User: The target is plasmid stabilization protein: MNVIYLESLKKDLKKIKDKKLLKNLSAVFIKLEDVDDLLKISSVKKLSGHPDAYRIRIGDYRLGIYYNENKLSIARFTEINEVSIARFVKRNDIYKVFP

The starting nanobody, numbered sequentially along its chain, is: QLQLQESGPGLVKPSETLSLTCTVSGGSISSSVFYWGWIRQPPGKGLEWIGHIDSSGSANYNPSLENRVTISVDTSKNQFSLKLSSVTAADTAVYYCARSLPTSGDDGLLLVRGQGTLVTVSS

This is the structural model for those sequences.
Amino acid sequence: MNVIYLESLKKDLKKIKDKKLLKNLSAVFIKLEDVDDLLKISSVKKLSGHPDAYRIRIGDYRLGIYYNENKLSIARFTEINEVSIARFVKRNDIYKVFP
Amino acid sequence: QLQLQESGPGLVKPSETLSLTCTVSGGSISSSVFYWGWIRQPPGKGLEWIGHIDSSGSANYNPSLENRVTISVDTSKNQFSLKLSSVTAADTAVYYCARSLPTSGDDGLLLVRGQGTLVTVSS
Repeated sequence: MNVIYLESLKKDLKKIKDKKLLKNLSAVFIKLEDVDDLLKISSVKKLSGHPDAYRIRIGDYRLGIYYNENKLSIARFTEINEVSIARFVKRNDIYKVFP
Repeated sequence: QLQLQESGPGLVKPSETLSLTCTVSGGSISSSVFYWGWIRQPPGKGLEWIGHIDSSGSANYNPSLENRVTISVDTSKNQFSLKLSSVTAADTAVYYCARSLPTSGDDGLLLVRGQGTLVTVSS
């Protein structure tokens, strides 16, 4: 399908030094580029609170995506362990943190 | 399915310019996330990184080649290219185009590459 890589993803990827994780992530990108339906990816989960938001699990990380009408946008690649801290400090949508 | 395909002349005369094009299908080169690059393997030797470019046209080159190499991107054709000037027999190699991820402190992690094309420099 048509995959769009958002600028926010570039910033997330620059933090990662684990080459094995990057290889696994690239395999997921290739798979997403190959499939015609997001639901063919076994580790996909739809996120509540946004009609088009999904995530894909990759180890301790989550790949945050928007999927609408066969258009897929990859927004974030973040570690899950900071979610509760983000909920207390995030009152502002200026940076558009993925749900 | 993402594919990278090298094209260009397989035979180049000494002192001339080697020119290759990589055509990308099943994906877009306009993304700012990836680097689009060239590597080569001379006969009986290991892989040598030539350089890469992002979608904005910002390029980085192997210091040993930087005086002779230009990499360009054409997002409208979904293509990027290599020009290597003043070639000698030492530039005979299999040339690969590749997609890589930008990483801090790395020369690029090569994650997808083309099948390669042999370029021979000979009179």

Advisor: Every structure and every change in binding described here is a computational estimate, not a measurement.

User: What do Val33→Ile, Phe34→Tyr and Leu110→Ile do to the binder?

Advisor: This variant is predicted to bind more weakly, so the starting design stays. In CDR1, Ile33 loses valine's contact with target Leu9, and Tyr34 loses phenylalanine's contact with target Phe29. The binder shifts and Ile110 gains a backbone hydrogen bond to target Ser26, but the new contacts apparently do not make up for the lost packing.

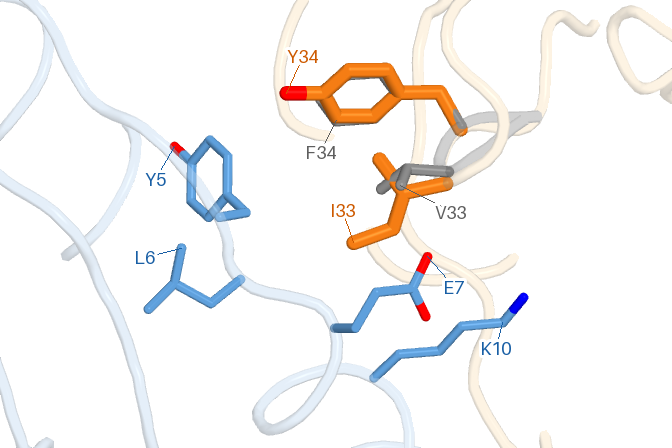
Val33→Ile and Phe34→Tyr near target Tyr5 and Lys10, with the old binder overlaid on the new pose, old side chains gray, new ones orange and target residues blue. Here and below, any dashes link polar atoms that lie close in one sampled model; the text goes by what most predictions agree on, which may be fewer bonds.

User: What about Pro102→Ile in CDR3?

Advisor: Predicted affinity is higher, and this becomes the best design so far. Proline has no stable target contact, and isoleucine only grazes target Lys10. Binder Val33, however, now reaches target Leu13, so removing the rigid proline may help indirectly by letting the loops settle.

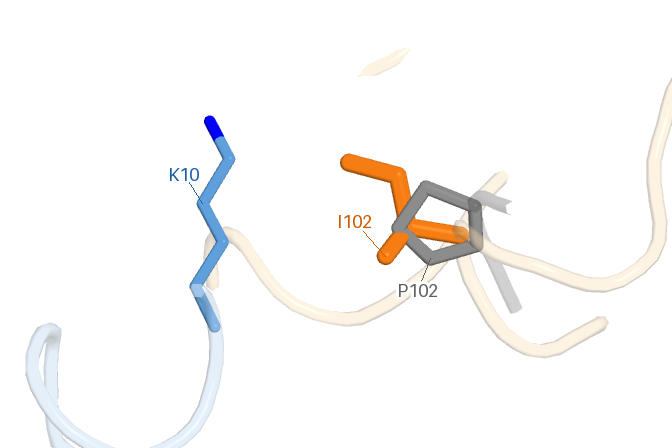
Pro102→Ile beside target Lys10.

User: Building on that, what happens with Arg99→Ser, Thr103→Lys and Leu111→Tyr?

Advisor: They are predicted to impair binding greatly and are dropped. The original residues provide a salt bridge to target Glu33 and packing against target Leu22 and Ser26, respectively. The variant cannot be placed reliably, so losing the charge pair is only a plausible cause.

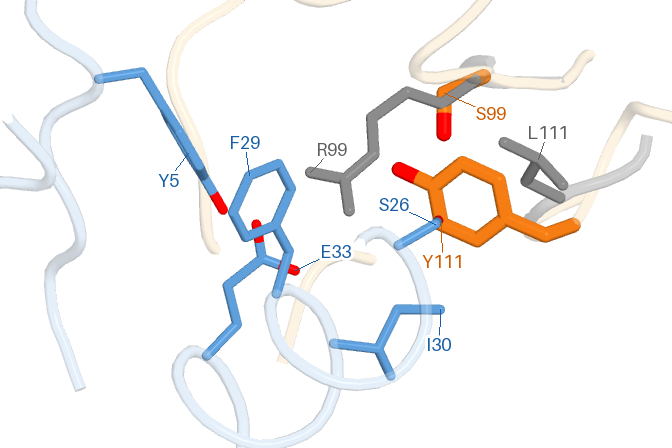
Leu111→Tyr and Arg99→Ser overlaid on the earlier pose, near target Ser26, Ile30 and Glu33.

User: And Leu101→Gln with Ile102→Asp?

Advisor: The pair is computed to be strongly unfavorable. Binder Leu101 rests against target Leu22, Ser26 and Phe29, whereas glutamine hydrogen-bonds to Ser26 and gives up Leu22. Asp102 merely brushes target Lys19. A hydrogen bond is probably poor compensation for putting a polar group on this hydrophobic patch.

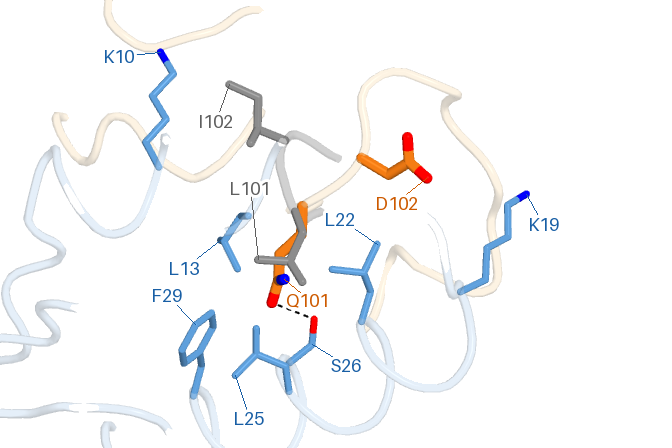
Leu101→Gln and Ile102→Asp with target Lys19, Leu22, Ser26 and Phe29.

User: How do Thr103→Tyr and Leu111→Ile fare?

Advisor: This variant is predicted to bind more tightly and becomes the best design so far. Tyr103 keeps threonine's contact with target Leu22, adds packing against target Lys19 and makes a backbone hydrogen bond to target Lys14. Ile111 touches target Lys23 as well as Ser26, and binder Ser104 now hydrogen-bonds to the backbone of target Ile16. CDR3 seems better seated, though neither substitution can be credited alone.

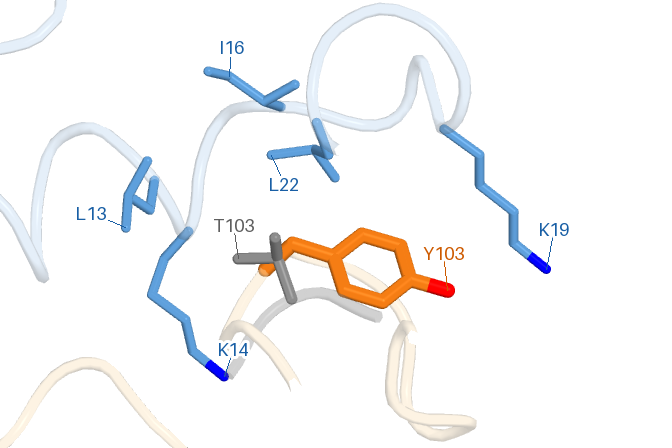
Thr103→Tyr among target Lys14, Ile16, Lys19 and Leu22.

User: What if that design gets Phe34→Leu and Ser104→Glu?

Advisor: Predicted affinity is much lower, and no trustworthy pose emerges. The substitutions remove the aromatic ring lying against target Tyr5 and Phe29 and the hydroxyl bonded to target Ile16. Either loss could matter, as could the added charge.

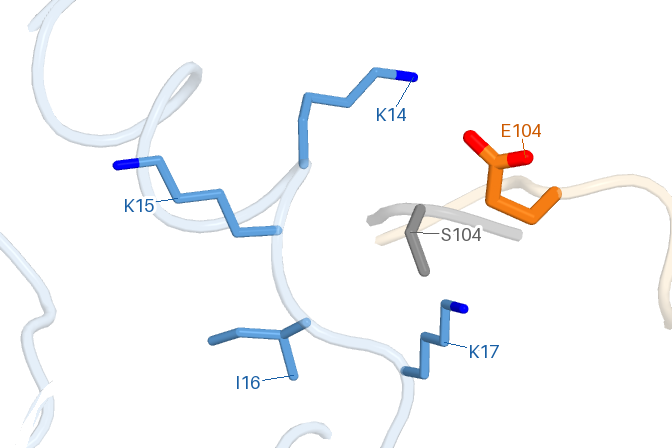
Ser104→Glu overlaid on the earlier pose, near target Lys14, Lys15, Ile16 and Lys17.

User: What about Phe34→Lys with Leu101→Asp?

Advisor: This variant is predicted to bind far more weakly. Binder Phe34 and Leu101 together cover target Tyr5, Leu13, Leu22 and Phe29. The new arrangement is uncertain, but burying charges on such a nonpolar surface is likely to be costly because they must shed their water.

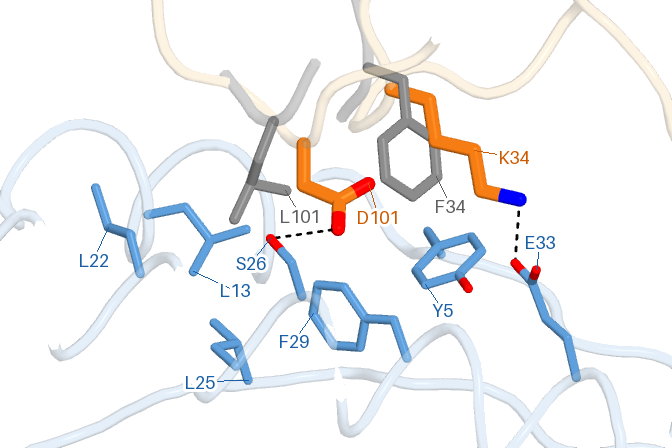
Leu101→Asp and Phe34→Lys with target Tyr5, Leu13, Leu22 and Phe29.

User: And Ser31→Leu, Val33→Ile and Arg99→His?

Advisor: Together they are predicted to impair binding. The binder repositions, and Leu31 meets target Phe29, Ile30 and Glu33, where serine only skims Tyr5. Ile33 trades target Leu9 for Phe29, and His99 replaces the salt bridge to target Glu33 with a hydrogen bond to Ser26. Binder Phe34 leaves target Tyr5 and binder Ser104 loses its backbone pairing with target Ile16, so the new packing seems to displace more useful contacts.

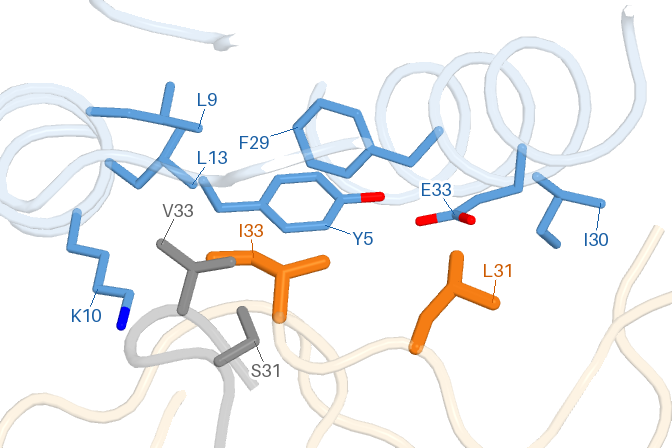
Val33→Ile and Ser31→Leu with target Tyr5, Phe29, Ile30 and Glu33.

User: What do Ser104→Tyr and Leu109→Asp do?

Advisor: They are computed to be unfavorable. In a shifted pose, Tyr104 loses serine's hydrogen bonds to target Ile16. Leu109 lies against target Leu22 and Lys23, but aspartate hardly reaches even the lysine. An opposite charge nearby does not guarantee a salt bridge.

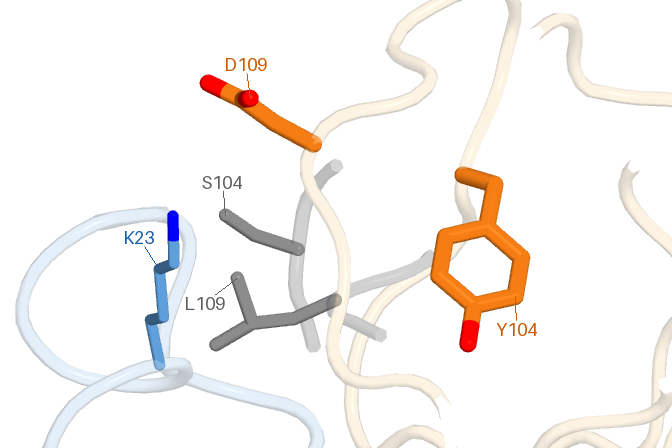
Ser104→Tyr and Leu109→Asp with target Lys23, the old binder overlaid on the new pose.

User: How about Ser104→Trp, Asp107→Gln and Ile111→Lys?

Advisor: Predicted affinity is far lower. Trp104 loses the bonds to target Ile16, and neutral Gln107 cannot keep aspartate's salt bridge to target Lys19. Lys111 swaps target Ser26 for Ile30 and stays beside target Lys23, where like charges may repel. These effects cannot be separated here.

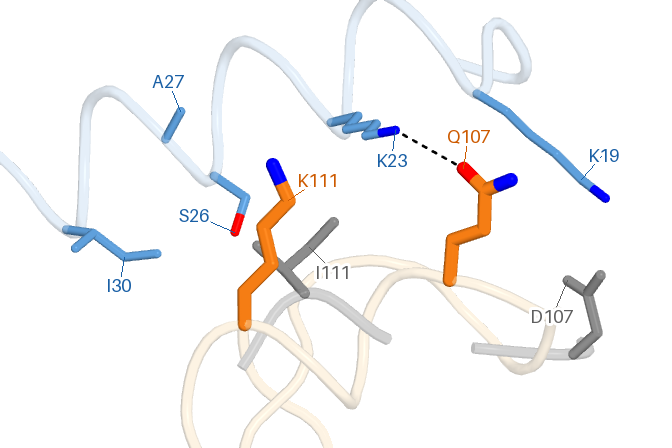
Ile111→Lys and Asp107→Gln with target Lys19, Lys23, Ser26 and Ile30.

User: What happens with Val33→Ile, Phe34→Tyr and Ile111→Leu?

Advisor: They are predicted to impair binding severely. Ile33 adds target Phe29 to valine's contacts, while Tyr34 leaves that ring and hydrogen-bonds to target Tyr5 and Glu33. Leu111 lets go of target Lys23 and Ser26, and binder Ser104 detaches from target Ile16. Even conservative substitutions can apparently unsettle CDR3 when combined.

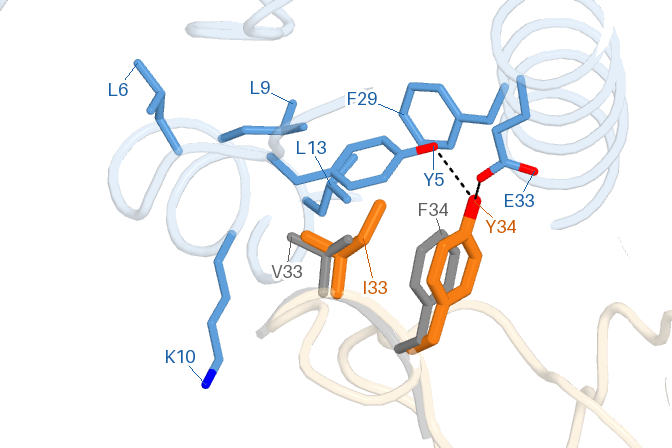
Val33→Ile and Phe34→Tyr with target Tyr5, Leu9, Phe29 and Glu33.

User: And Gly105→Asp alone?

Advisor: The variant is predicted to bind more weakly. Neither residue has a lasting target contact, so direct interactions do not explain it. Binder Ile102 moves from target Lys14 to Leu22, which binder Leu101 and Tyr103 stop touching. Glycine's flexibility may support the loop's shape.

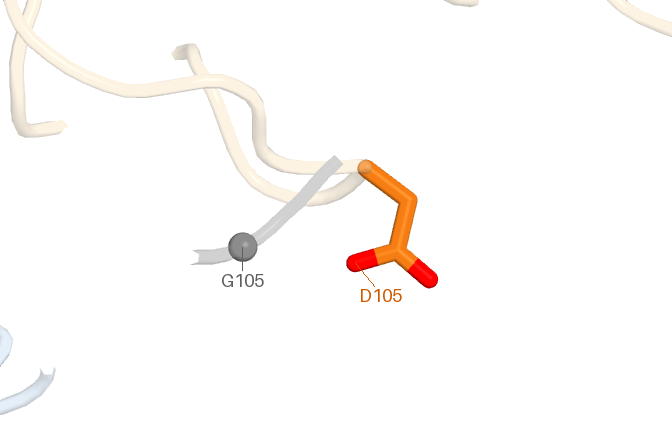
Gly105→Asp with the old binder overlaid on the new pose and no target residue near enough to draw.

User: What about Ile102→Gln with Ser104→Lys?

Advisor: This pair is computed to be unfavorable. Gln102 sits against target Leu22 instead of Lys14, and binder Leu101 and Tyr103 lose that leucine. Lys104 makes none of serine's bonds to target Ile16, and its charge may be unwelcome along this lysine-rich stretch of the target.

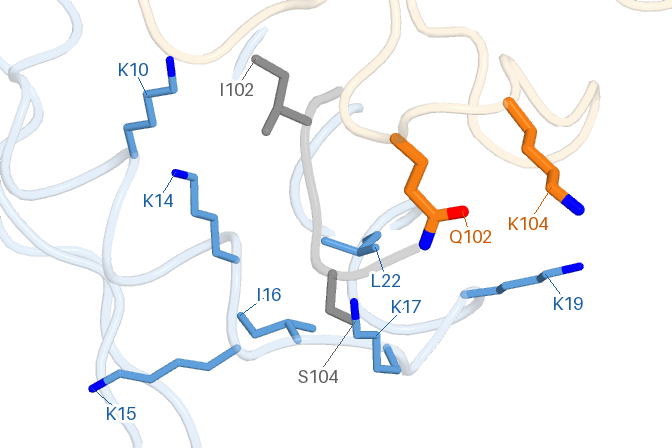
Ile102→Gln and Ser104→Lys with target Lys14, Ile16, Lys17 and Leu22.

User: How do Ser32→Val, Ser104→Ala and Asp107→Glu fare?

Advisor: They are predicted to improve binding, and all are carried into the best design so far. Val32 packs against target Glu7 in place of serine's hydrogen bond. Ala104 lacks the hydroxyl but keeps the backbone pairing with target Ile16 and adds contact with target Lys17. Glu107 preserves the salt bridge to target Lys19. Binder Ser31 and Tyr103 also gain contact with target Tyr5 and Lys17, respectively, suggesting a closer fit for both loops.

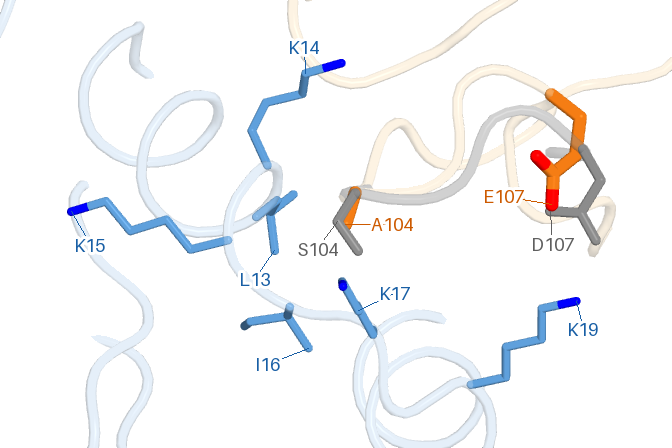
Ser104→Ala and Asp107→Glu with target Ile16, Lys17 and Lys19.

User: From there, what does Val33→Asp do?

Advisor: Predicted affinity is much lower. Valine nestles among target Tyr5, Leu9, Lys10 and Leu13, while aspartate keeps only Lys10, forming a salt bridge. The binder moves and its Phe34 loses target Phe29. The charge pair seems worth far less than the hydrophobic packing it replaces.

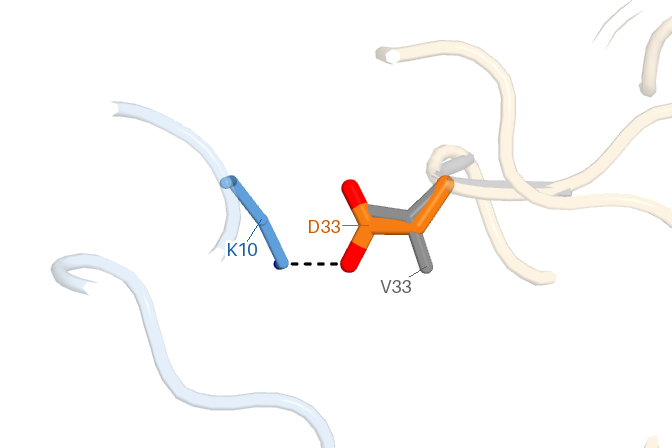
Val33→Asp beside target Lys10, with the old binder overlaid on the new pose.

User: And Val32→Asn?

Advisor: It is computed to be strongly unfavorable. Asparagine exchanges valine's packing against target Glu7 for a hydrogen bond and also touches target Lys10. Meanwhile binder Ser31 loses target Tyr5, and binder Tyr103 loses target Lys17. These modest changes do not fully explain so large an effect.

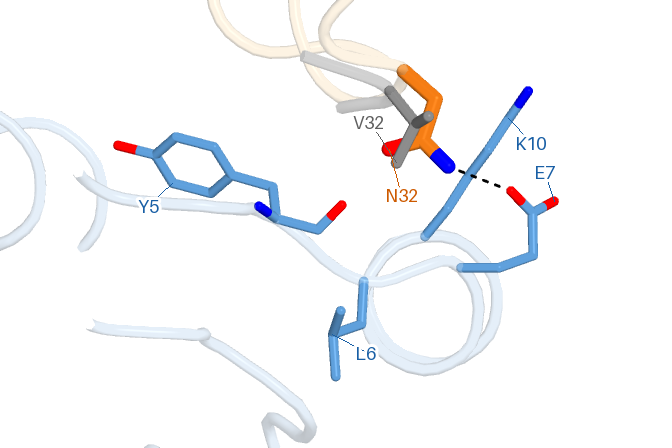
Val32→Asn with target Tyr5, Glu7 and Lys10.

User: What about Phe34→Val with Ile102→Tyr?

Advisor: This variant is predicted to bind much more weakly, with no dependable placement on the target. Valine may be too small to span target Tyr5 and Phe29 as phenylalanine does, although a bulky tyrosine replacing the isoleucine against target Lys14 could also contribute.

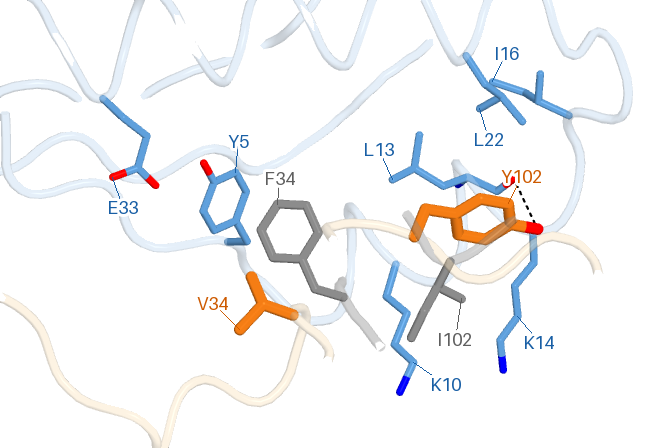
Ile102→Tyr and Phe34→Val with target Tyr5, Leu13, Lys14 and Leu22.

User: What happens with Ala104→Ser?

Advisor: The reversal is predicted to impair binding. Serine holds neither alanine's backbone bond to target Ile16 nor its contact with Lys17, and binder Glu107 loses its salt bridge to target Lys19. Serine does bond to that isoleucine in an earlier design, so alanine's advantage may depend on the surrounding residues.

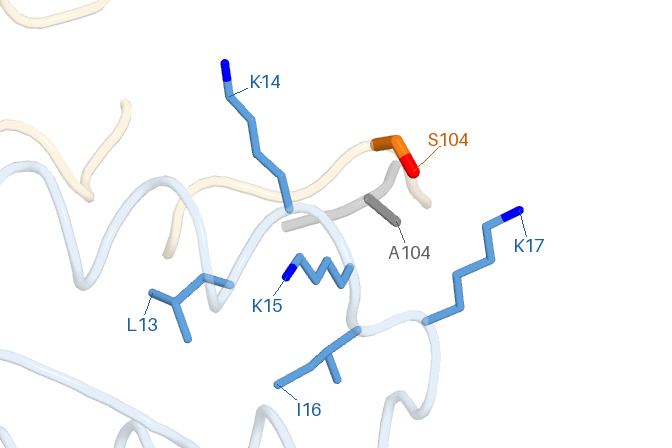
Ala104→Ser near target Lys14, Lys15, Ile16 and Lys17.

User: And Arg99→Tyr with Ile111→Leu?

Advisor: Predicted affinity is far lower, and the pose is unresolved. Tyrosine cannot reproduce arginine's salt bridge to target Glu33, and leucine may fit target Lys23 and Ser26 less well than isoleucine. Neither substitution is kept.

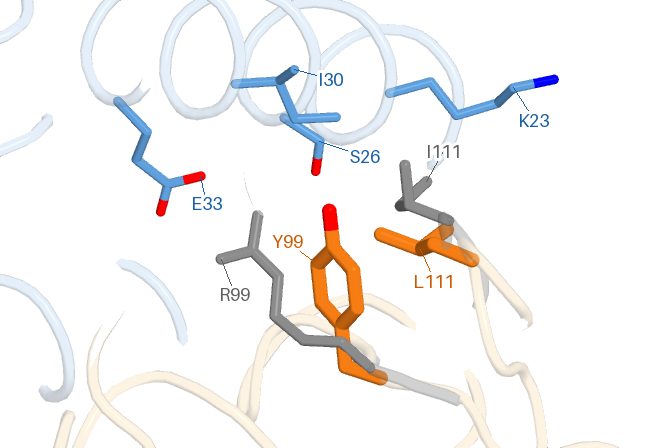
Ile111→Leu and Arg99→Tyr overlaid on the earlier pose, near target Lys23, Ser26, Ile30 and Glu33.

User: Which design is best overall?

Advisor: It combines Ser32→Val, Pro102→Ile, Thr103→Tyr, Ser104→Ala, Asp107→Glu and Leu111→Ile. It is predicted to bind much more tightly than the starting nanobody, with a confidently modelled interface. Its sequence is: QLQLQESGPGLVKPSETLSLTCTVSGGSISSVVFYWGWIRQPPGKGLEWIGHIDSSGSANYNPSLENRVTISVDTSKNQFSLKLSSVTAADTAVYYCARSLIYAGDEGLLIVRGQGTLVTVSS

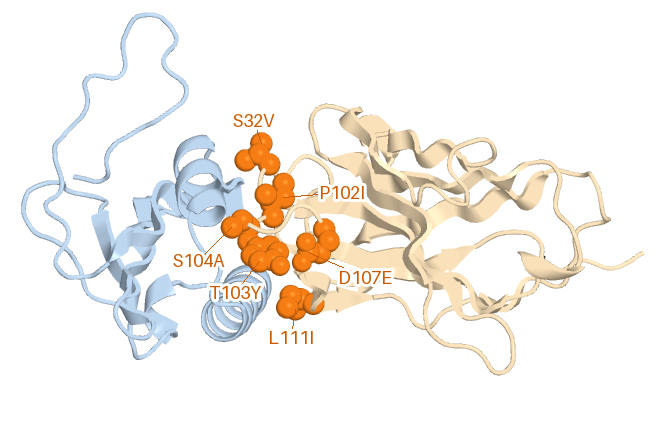
The whole final complex, with the target pale blue, the binder pale orange and side chains that differ from the start as orange spheres.

User: What does this target want from a binder?

Advisor: The predictions favor a hydrophobic center, with binder Val33, Phe34 and Leu101 covering target Tyr5, Leu9, Leu13, Leu22 and Phe29. Binder positions 33 and 101 suit aliphatic side chains, and 34 suits phenylalanine, though its replacements all come with other substitutions. On either side, binder Arg99 and an acidic residue at 107 pair with target Glu33 and Lys19, respectively.

Around that center, the favored binder has valine at 32, isoleucine at 102 and tyrosine at 103, while its Leu109, Ile111 and Val112 line the target helix from Lys19 to Ile30. A small residue at binder position 104, preferably alanine, allows backbone pairing with target Ile16, and glycine is preferred to aspartate at 105.

The predictions argue against charged or polar groups in the hydrophobic center, bulky residues at 104 and removal of the flanking salt bridges. They also discourage trading established nonpolar packing for a new hydrogen bond or charge pair.